Designing a minibinder for a gammaproteobacterial LysR family regulator

The binder covered a largely hydrophobic target surface made of helices and an exposed strand edge, with charged residues around its rim. The target was a LysR family transcriptional regulator from Gammaproteobacteria, possibly just one domain of it.

Target sequence: MLCFRKYPSTTAMQCFETAARHLSFTKAAQELHMTQSAVSKQVAQLEDLLQLQLFERSSQSLYLTPVGKKFYIEIENILKQIELSTIDVMAHGAETETLNLVSHPTFCARWLVPALKGFGKANPTLKFILI

Starting binder, 81 residues: HLPPKPKYPPIYLAVRVKLDGEPGYVIFEIELYDDYVRIEAFLNNEEVEVLISIKELEENDGAKIIQDKLQELLDEIIALQ

Predicted structure:
């Protein structure tokens, strides 16, 4: 049985997606809690796997190549689907726990929590998915 | 050319639904931005969204607005099946 070997690791996909979204390896590293050199290495390994450049530099700026833009859209969708599949499995497995929102306190207290209480009364199967 | 970044991590919710003899979950993603709240619902390969301005929430019964929009998205995504 043959395995397809030309697919990136999830770490490489995350590094690429984040660097593309920020157009900055430094900002991507900050978000991912990695060093800039580690992010840059992951992207370089990904470009080597593809035999294509996903980024290019112009003077003082970082840009996506045309193929980089296409790949970003695809990788963003893939990562979203992995995330949604994970959340779906969690929703099948566990009851909701106490909600710990990492969000703006006024938004949560004034609007979101009351809205969720009302929505939950109308939809008793409502579960909170913690990340 | 890049979408704006939300201020906080998304909040995810799930509601169990029945889909022609199969159980399923509608997943909601709620994101807070500077000037609006984005609520998106996902079921299978369908997605629907709504944007609610912060001004609208402040000037009205914001909790009721969000509650009603969650229900509207739930009903809409199920109807697309």

All structures and binding effects here were model predictions, and experiments might show something different. Each variant was built on and compared with the template, meaning the best design up to that point. Residues named below belong to the target unless they are being edited or are marked as the binder's.

Variant 1. Glu29Ile changed a strand residue that formed a salt bridge with Lys80 but lay near the like-charged Glu83, and Ile54Phe changed a helix residue resting on Trp111. The predicted effect was positive, and this became the template. Ile29 only grazed the target, Phe54 stayed on Trp111, and the backbone pairing of the binder's Tyr12 moved from Ile129 to Ile131. Less charge repulsion or better aromatic packing may have helped, but the two were not separated.

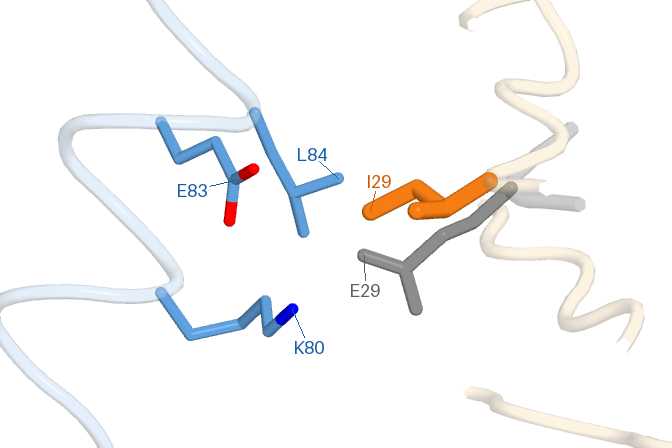
Glu29Ile near Lys80, Glu83 and Leu84, with the old side chain gray, the new one orange and target residues blue. Throughout, dashed lines are the polar contacts of just the one model drawn; the text counts only contacts that most of the models share.

Variant 2. Tyr12Val replaced a strand residue that hydrogen-bonded to Glu83 and lay against Ile87. Gln67Trp replaced a helix residue contacting Ala115, Gly118 and Phe119. By the model, this variant was less likely to bind. Val12 lost Glu83 and paired with Ile129 instead of Ile131, while Trp67 kept its neighbors but lost a hydrogen bond to the Gly118 backbone. Either loss could have mattered.

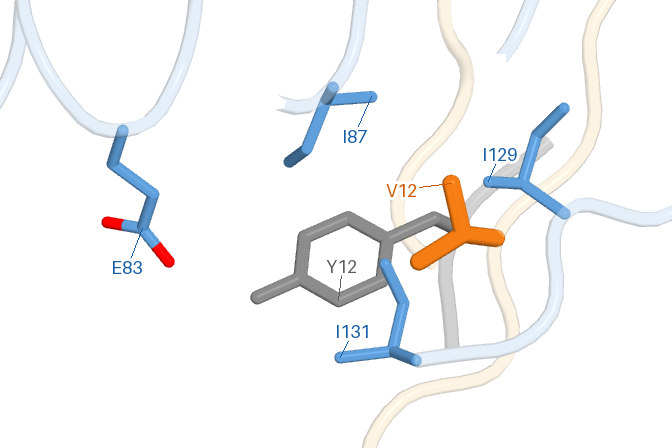
Tyr12Val with Glu83, Ile87, Ile129 and Ile131.

Variant 3. Leu2Ser and Lys5Arg altered the binder's N-terminal loop, where Leu2 touched Arg21 and His22 and Lys5 brushed Glu31. The predicted effect was neutral, so neither edit was kept. Ser2 hydrogen-bonded to the His22 backbone. Arg5 formed a salt bridge with Glu31 but sat near Arg21, so attraction and repulsion may have cancelled.

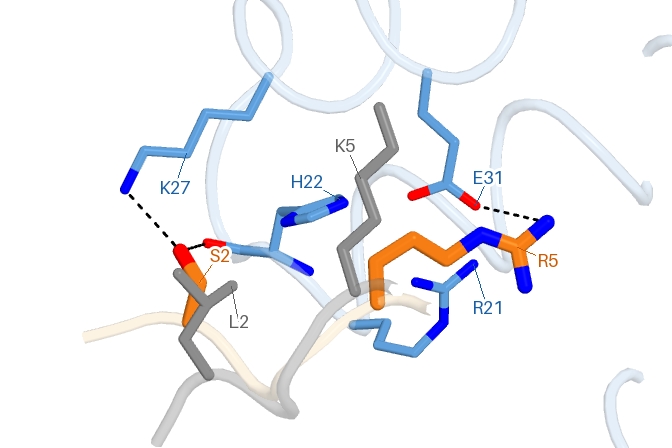
Leu2Ser and Lys5Arg with Arg21, His22, Lys27 and Glu31.

Variant 4. Glu58Ala shortened a helix side chain lying on Trp111, and Gln67Lys put a charge at the position beside Ala115, Gly118 and Phe119. The score left this variant about level with the template, which was retained. Both new residues kept those neighbors. Lys67 lacked the hydrogen bond to Gly118, suggesting that it was dispensable.

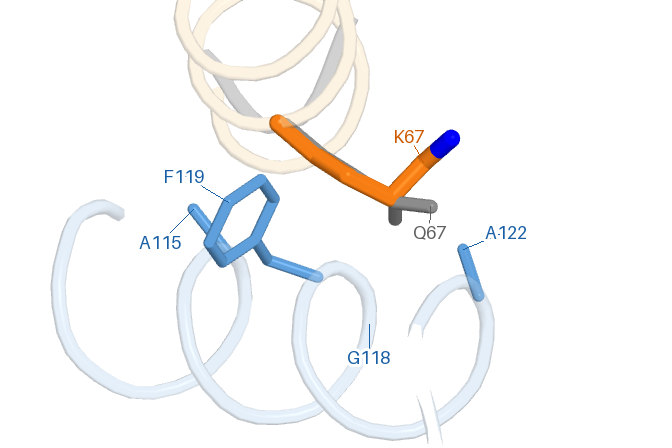
Gln67Lys with Ala115, Gly118, Phe119 and Ala122.

Variant 5. Tyr8Val removed a loop ring from Ser103 and His104, while Leu74His changed a helix residue touching Phe119. Binding was about as likely as before, by the model, and the template stood. Val8 still met His104, and His74 reached Leu126 as well as Phe119. Both positions seemed to allow some latitude.

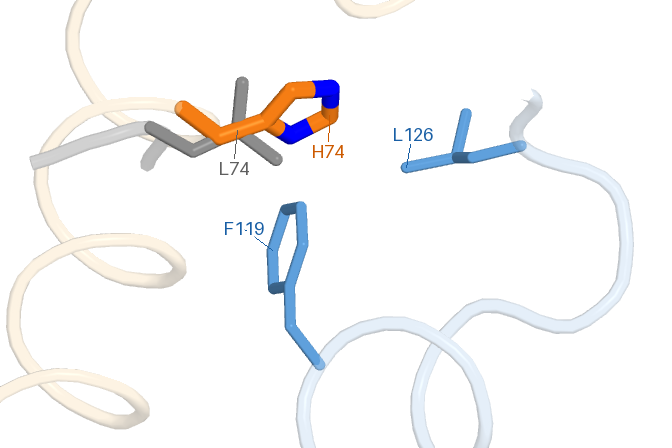
Leu74His with Phe119 and Leu126.

Variant 6. Phe42Tyr added a hydroxyl to a strand residue against Lys80 and Leu84. Ile66Phe enlarged a helix residue contacting Phe107, Trp111 and Ala115. With no clear predicted effect, the pair was dropped. Tyr42 kept the same partners and Phe66 traded Trp111 for Leu112, apparently an even hydrophobic exchange.

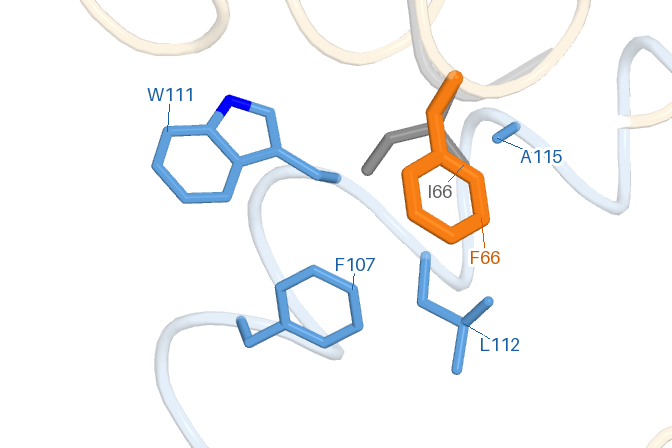
Ile66Phe with Phe107, Trp111, Leu112 and Ala115.

Variant 7. Pro3Ser and Tyr8Lys replaced loop residues that touched Arg21 and the Ser103–His104 pair, respectively. The variant was comparable by the score and was not adopted. Ser3 hardly reached Arg21, and Lys8 kept only His104, so the lost packing was probably worth little.

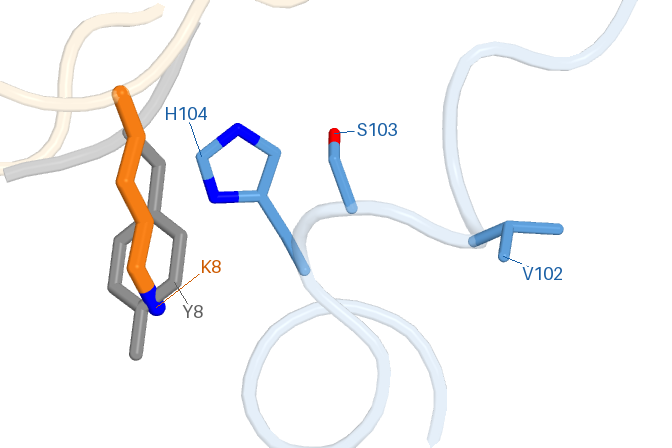
Tyr8Lys with Val102, Ser103 and His104.

Variant 8. Tyr12Leu put an aliphatic side chain at the position bonded to Glu83, and Ile66Val trimmed the residue against Phe107, Trp111 and Ala115. The result was inferior by the score. Leu12 lost Glu83 and shifted its pairing to Ile129, and Val66 retained only Ala115. The resemblance to variant 2 suggested that the tyrosine mattered, although neither variant changed it alone.

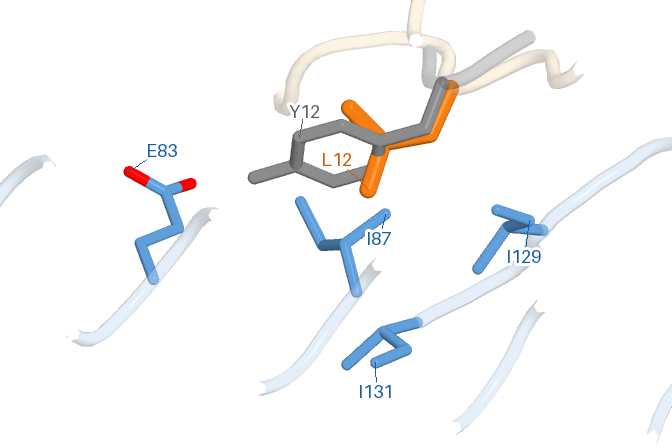
Tyr12Leu with Glu83, Ile87, Ile129 and Ile131.

Variant 9. Glu40Gln neutralized a strand residue in faint contact with Lys80, and Gln67Ala cut back the side chain spanning Ala115, Gly118 and Phe119. The model found binding about equally likely, leaving the template in place. Gln40 remained marginal and Ala67 touched only Ala115. This tolerance pointed further toward Tyr12Val as the cost in variant 2, though a bulky Trp67 could also have hurt.

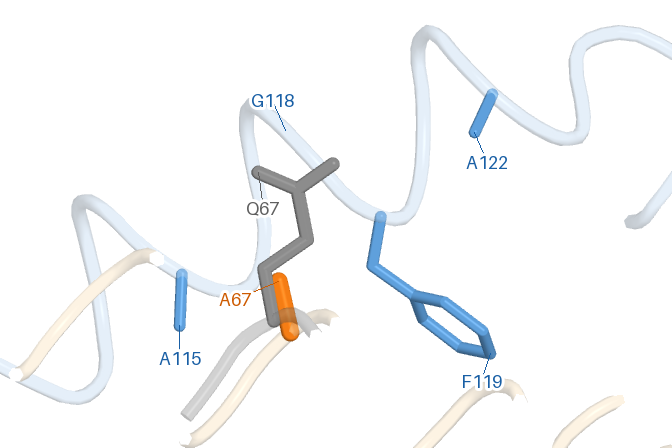
Gln67Ala with Ala115, Gly118, Phe119 and Ala122.

Variant 10. Ile11Phe and Leu32Met changed two strand residues on Phe107; the first also touched Ser103 and Leu112, the second His104. The predicted effect was negligible, and neither was carried forward. Phe11 exchanged Ser103 for His104 and Cys108, while Met32 kept both partners. The patch appeared to accept different hydrophobic shapes.

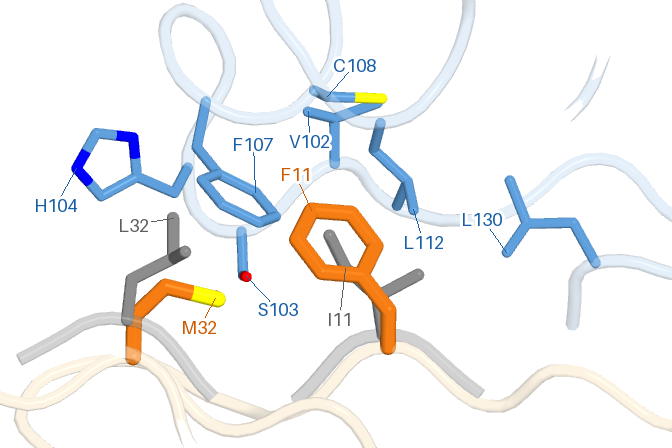
Ile11Phe and Leu32Met around His104, Phe107, Cys108 and Leu112.

Variant 11. Leu2Pro altered the loop residue on Arg21 and His22, and Glu46Ile a strand residue with no steady target contact. By the score, little changed, and the template stayed. Pro2 only skimmed Arg21 and Ile46 made no lasting contact, suggesting that neither position contributed much.

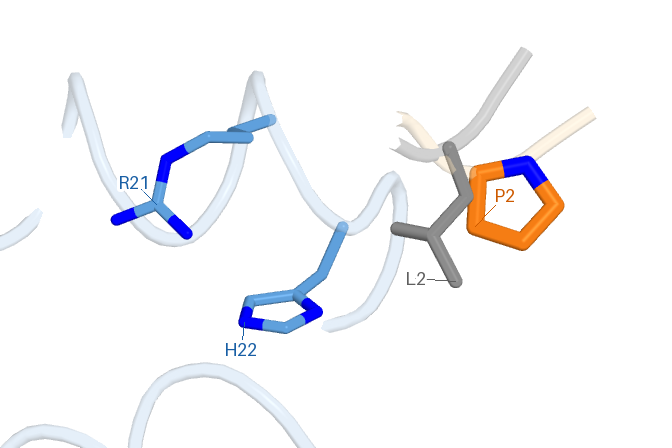
Leu2Pro with Arg21 and His22.

Variant 12. Ile27Met replaced a strand residue against Leu84 and Ile87, and Leu74Phe enlarged one touching Phe119. The predicted effect was negative. Met27 lost Ile87, while Phe74 added Leu126. Histidine at 74 had made the same contacts without evident harm, so the loss of isoleucine's compact fit at 27 was the likelier cause.

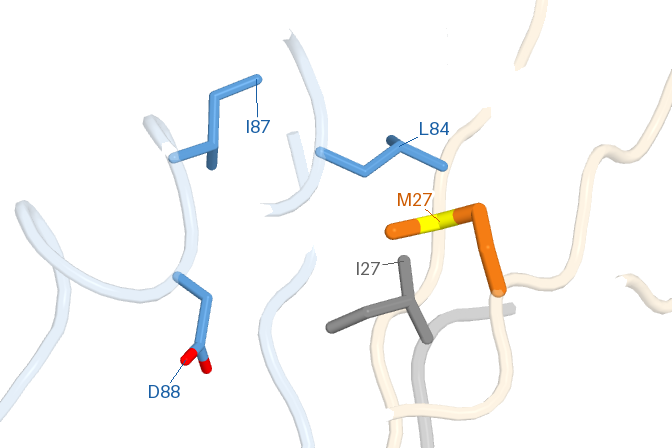
Ile27Met with Leu84, Ile87 and Asp88.

Variant 13. Val15Phe enlarged a strand residue on Leu126 and Phe128, and Glu58Thr changed the helix position on Trp111. The model rated this variant less likely to bind. Phe15 gained Phe119 and Thr58 stayed on Trp111, though the binder's Arg16 lost its packing against Lys127. The contacts gave no clear explanation. Since alanine had been tolerated at 58, crowding by Phe15 was one possibility.

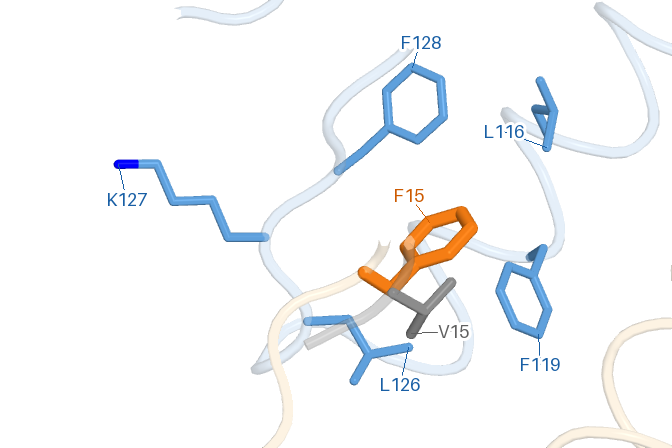
Val15Phe with Leu116, Phe119, Leu126, Lys127 and Phe128.

Variant 14. Ala63Glu placed a charge on a helix position touching Trp111 and Pro114, and Ile66Val again shortened the residue on Phe107, Trp111 and Ala115. The variant roughly tied with the template by the score and was set aside. Glu63 met Pro114 and Ala115, Val66 met only Ala115, and the binder's Tyr12 paired with Ile129. Because Val66 and that shifted pairing were tolerated here, the missing tyrosine side chain seemed the best explanation for variant 8.

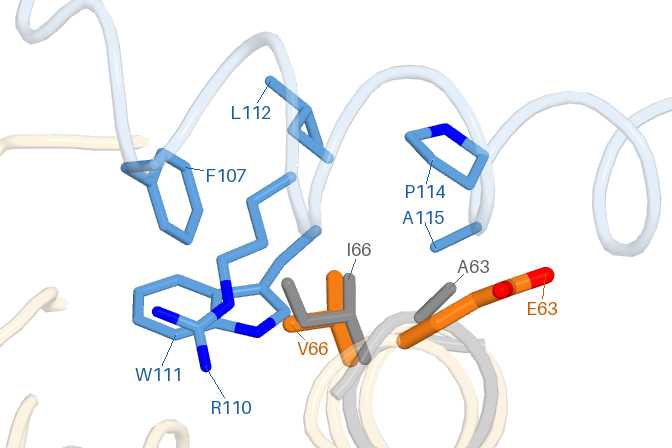
Ile66Val and Ala63Glu near Phe107, Trp111, Pro114 and Ala115.

Variant 15. Tyr8Arg replaced the loop ring on Ser103 and His104. Tyr25Asn replaced a strand ring that lay on Ala91 and His92 and hydrogen-bonded to the Ala91 backbone. This variant was superior by the score and became the template. Arg8 kept His104, Asn25 hydrogen-bonded to Asp88, and the binder's Arg16 now bonded to the Ala91 backbone. Variants with valine or lysine at 8 had been neutral, so the polar contacts around the smaller Asn25 plausibly helped, though that edit was not isolated.

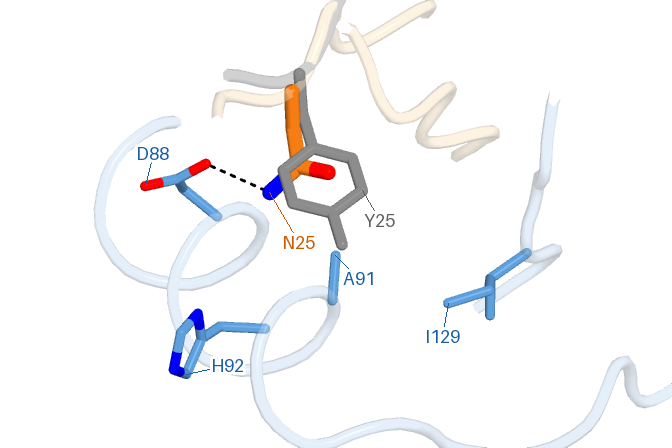
Tyr25Asn with Asp88, Ala91, His92 and Ile129.

Variant 16. Phe42Tyr, against Lys80 and Leu84, was combined with Glu46Ile, which had no steady target partner. The predicted effect was again neutral, and both were left out. Their contacts were unchanged, and a new hydrogen bond from the binder's Asn45 to Gln81 seemed to add little.

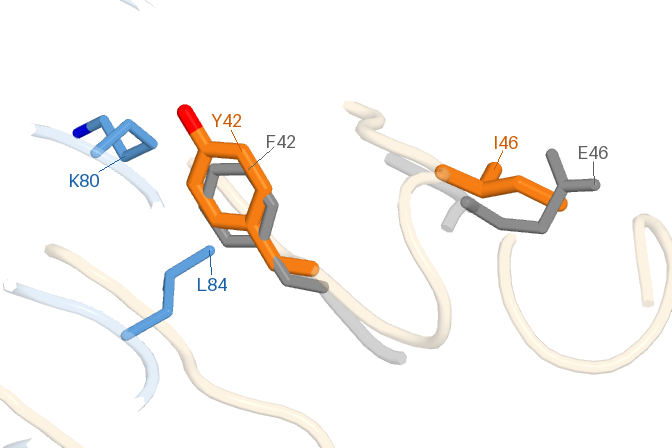
Phe42Tyr and Glu46Ile, with Lys80 and Leu84 drawn.

Variant 17. Lys5Gln removed a loop charge that lay against Glu31 and the like-charged Arg21. Pro9Glu changed a loop residue whose backbone hydrogen-bonded to His104. The design became more likely to bind, by the model, and took over as the template. Gln5 made a backbone hydrogen bond to Arg21, Glu9 kept the bond to His104, and the binder's Pro6 settled on His22. A better-seated loop may have been responsible. Charge relief alone was a doubtful explanation, because the binder's Lys7 moved up to Arg21.

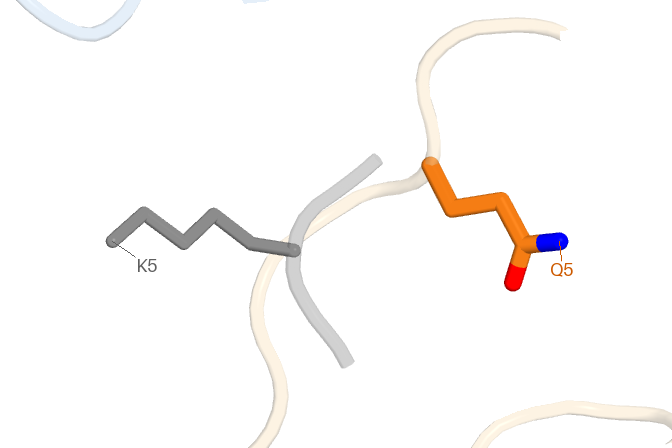
Lys5Gln, with the earlier binder superposed on the new pose and no target residue near enough to be drawn.

Variant 18. Leu32Glu put an acid at the strand position on His104 and Phe107, and Gln71Met replaced a helix residue hydrogen-bonded to Asn123. The pair had a negative predicted effect. Glu32 made only faint contact, and Met71 gave up the hydrogen bond for packing on Phe119. A charge probably suited the Phe107 patch poorly, whereas methionine had been accepted there, but the lost bond may also have counted.

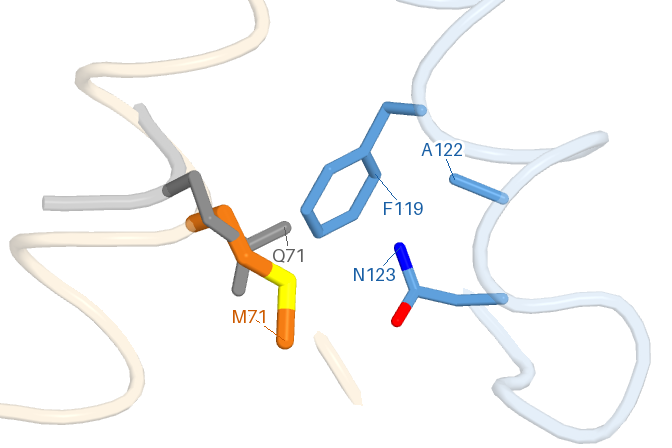
Gln71Met with Phe119, Ala122 and Asn123.

The best design was variant 17, carrying Lys5Gln, Tyr8Arg, Pro9Glu, Tyr25Asn, Glu29Ile and Ile54Phe. By the model it was far more likely to bind than the starting design, and its interface was predicted with confidence.

Final sequence: HLPPQPKREPIYLAVRVKLDGEPGNVIFIIELYDDYVRIEAFLNNEEVEVLISFKELEENDGAKIIQDKLQELLDEIIALQ

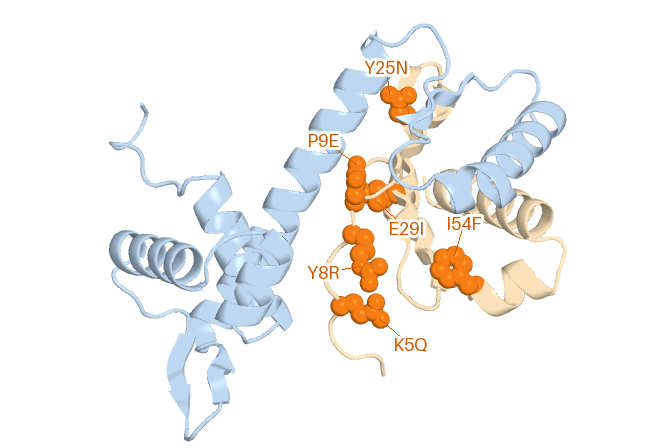
The final complex, with the target pale blue, the binder pale orange and side chains that differ from the start as orange spheres.

The predictions favored a binder strand paired with the target's Lys127–Ile131 edge, with tyrosine at binder position 12 reaching Glu83 and a compact valine at 15. Hydrophobic side chains at binder positions 11, 32, 54 and 66 covered the Phe107–Trp111 patch, isoleucine at 27 fitted Leu84 and Ile87, and leucines at 70 and 74 met Phe119. At the rim, the favored design had asparagine at 25 for Asp88, glutamine at 71 for Asn123, and uncharged residues at 5 and 29, near Arg21 and Glu83. Binder positions 2, 8 and 46 were permissive. Since edits came in pairs, the changes to avoid remained inferences: aliphatic residues at 12, extra bulk at 15, methionine at 27, and an acid at 32, especially with loss of the hydrogen bond at 71.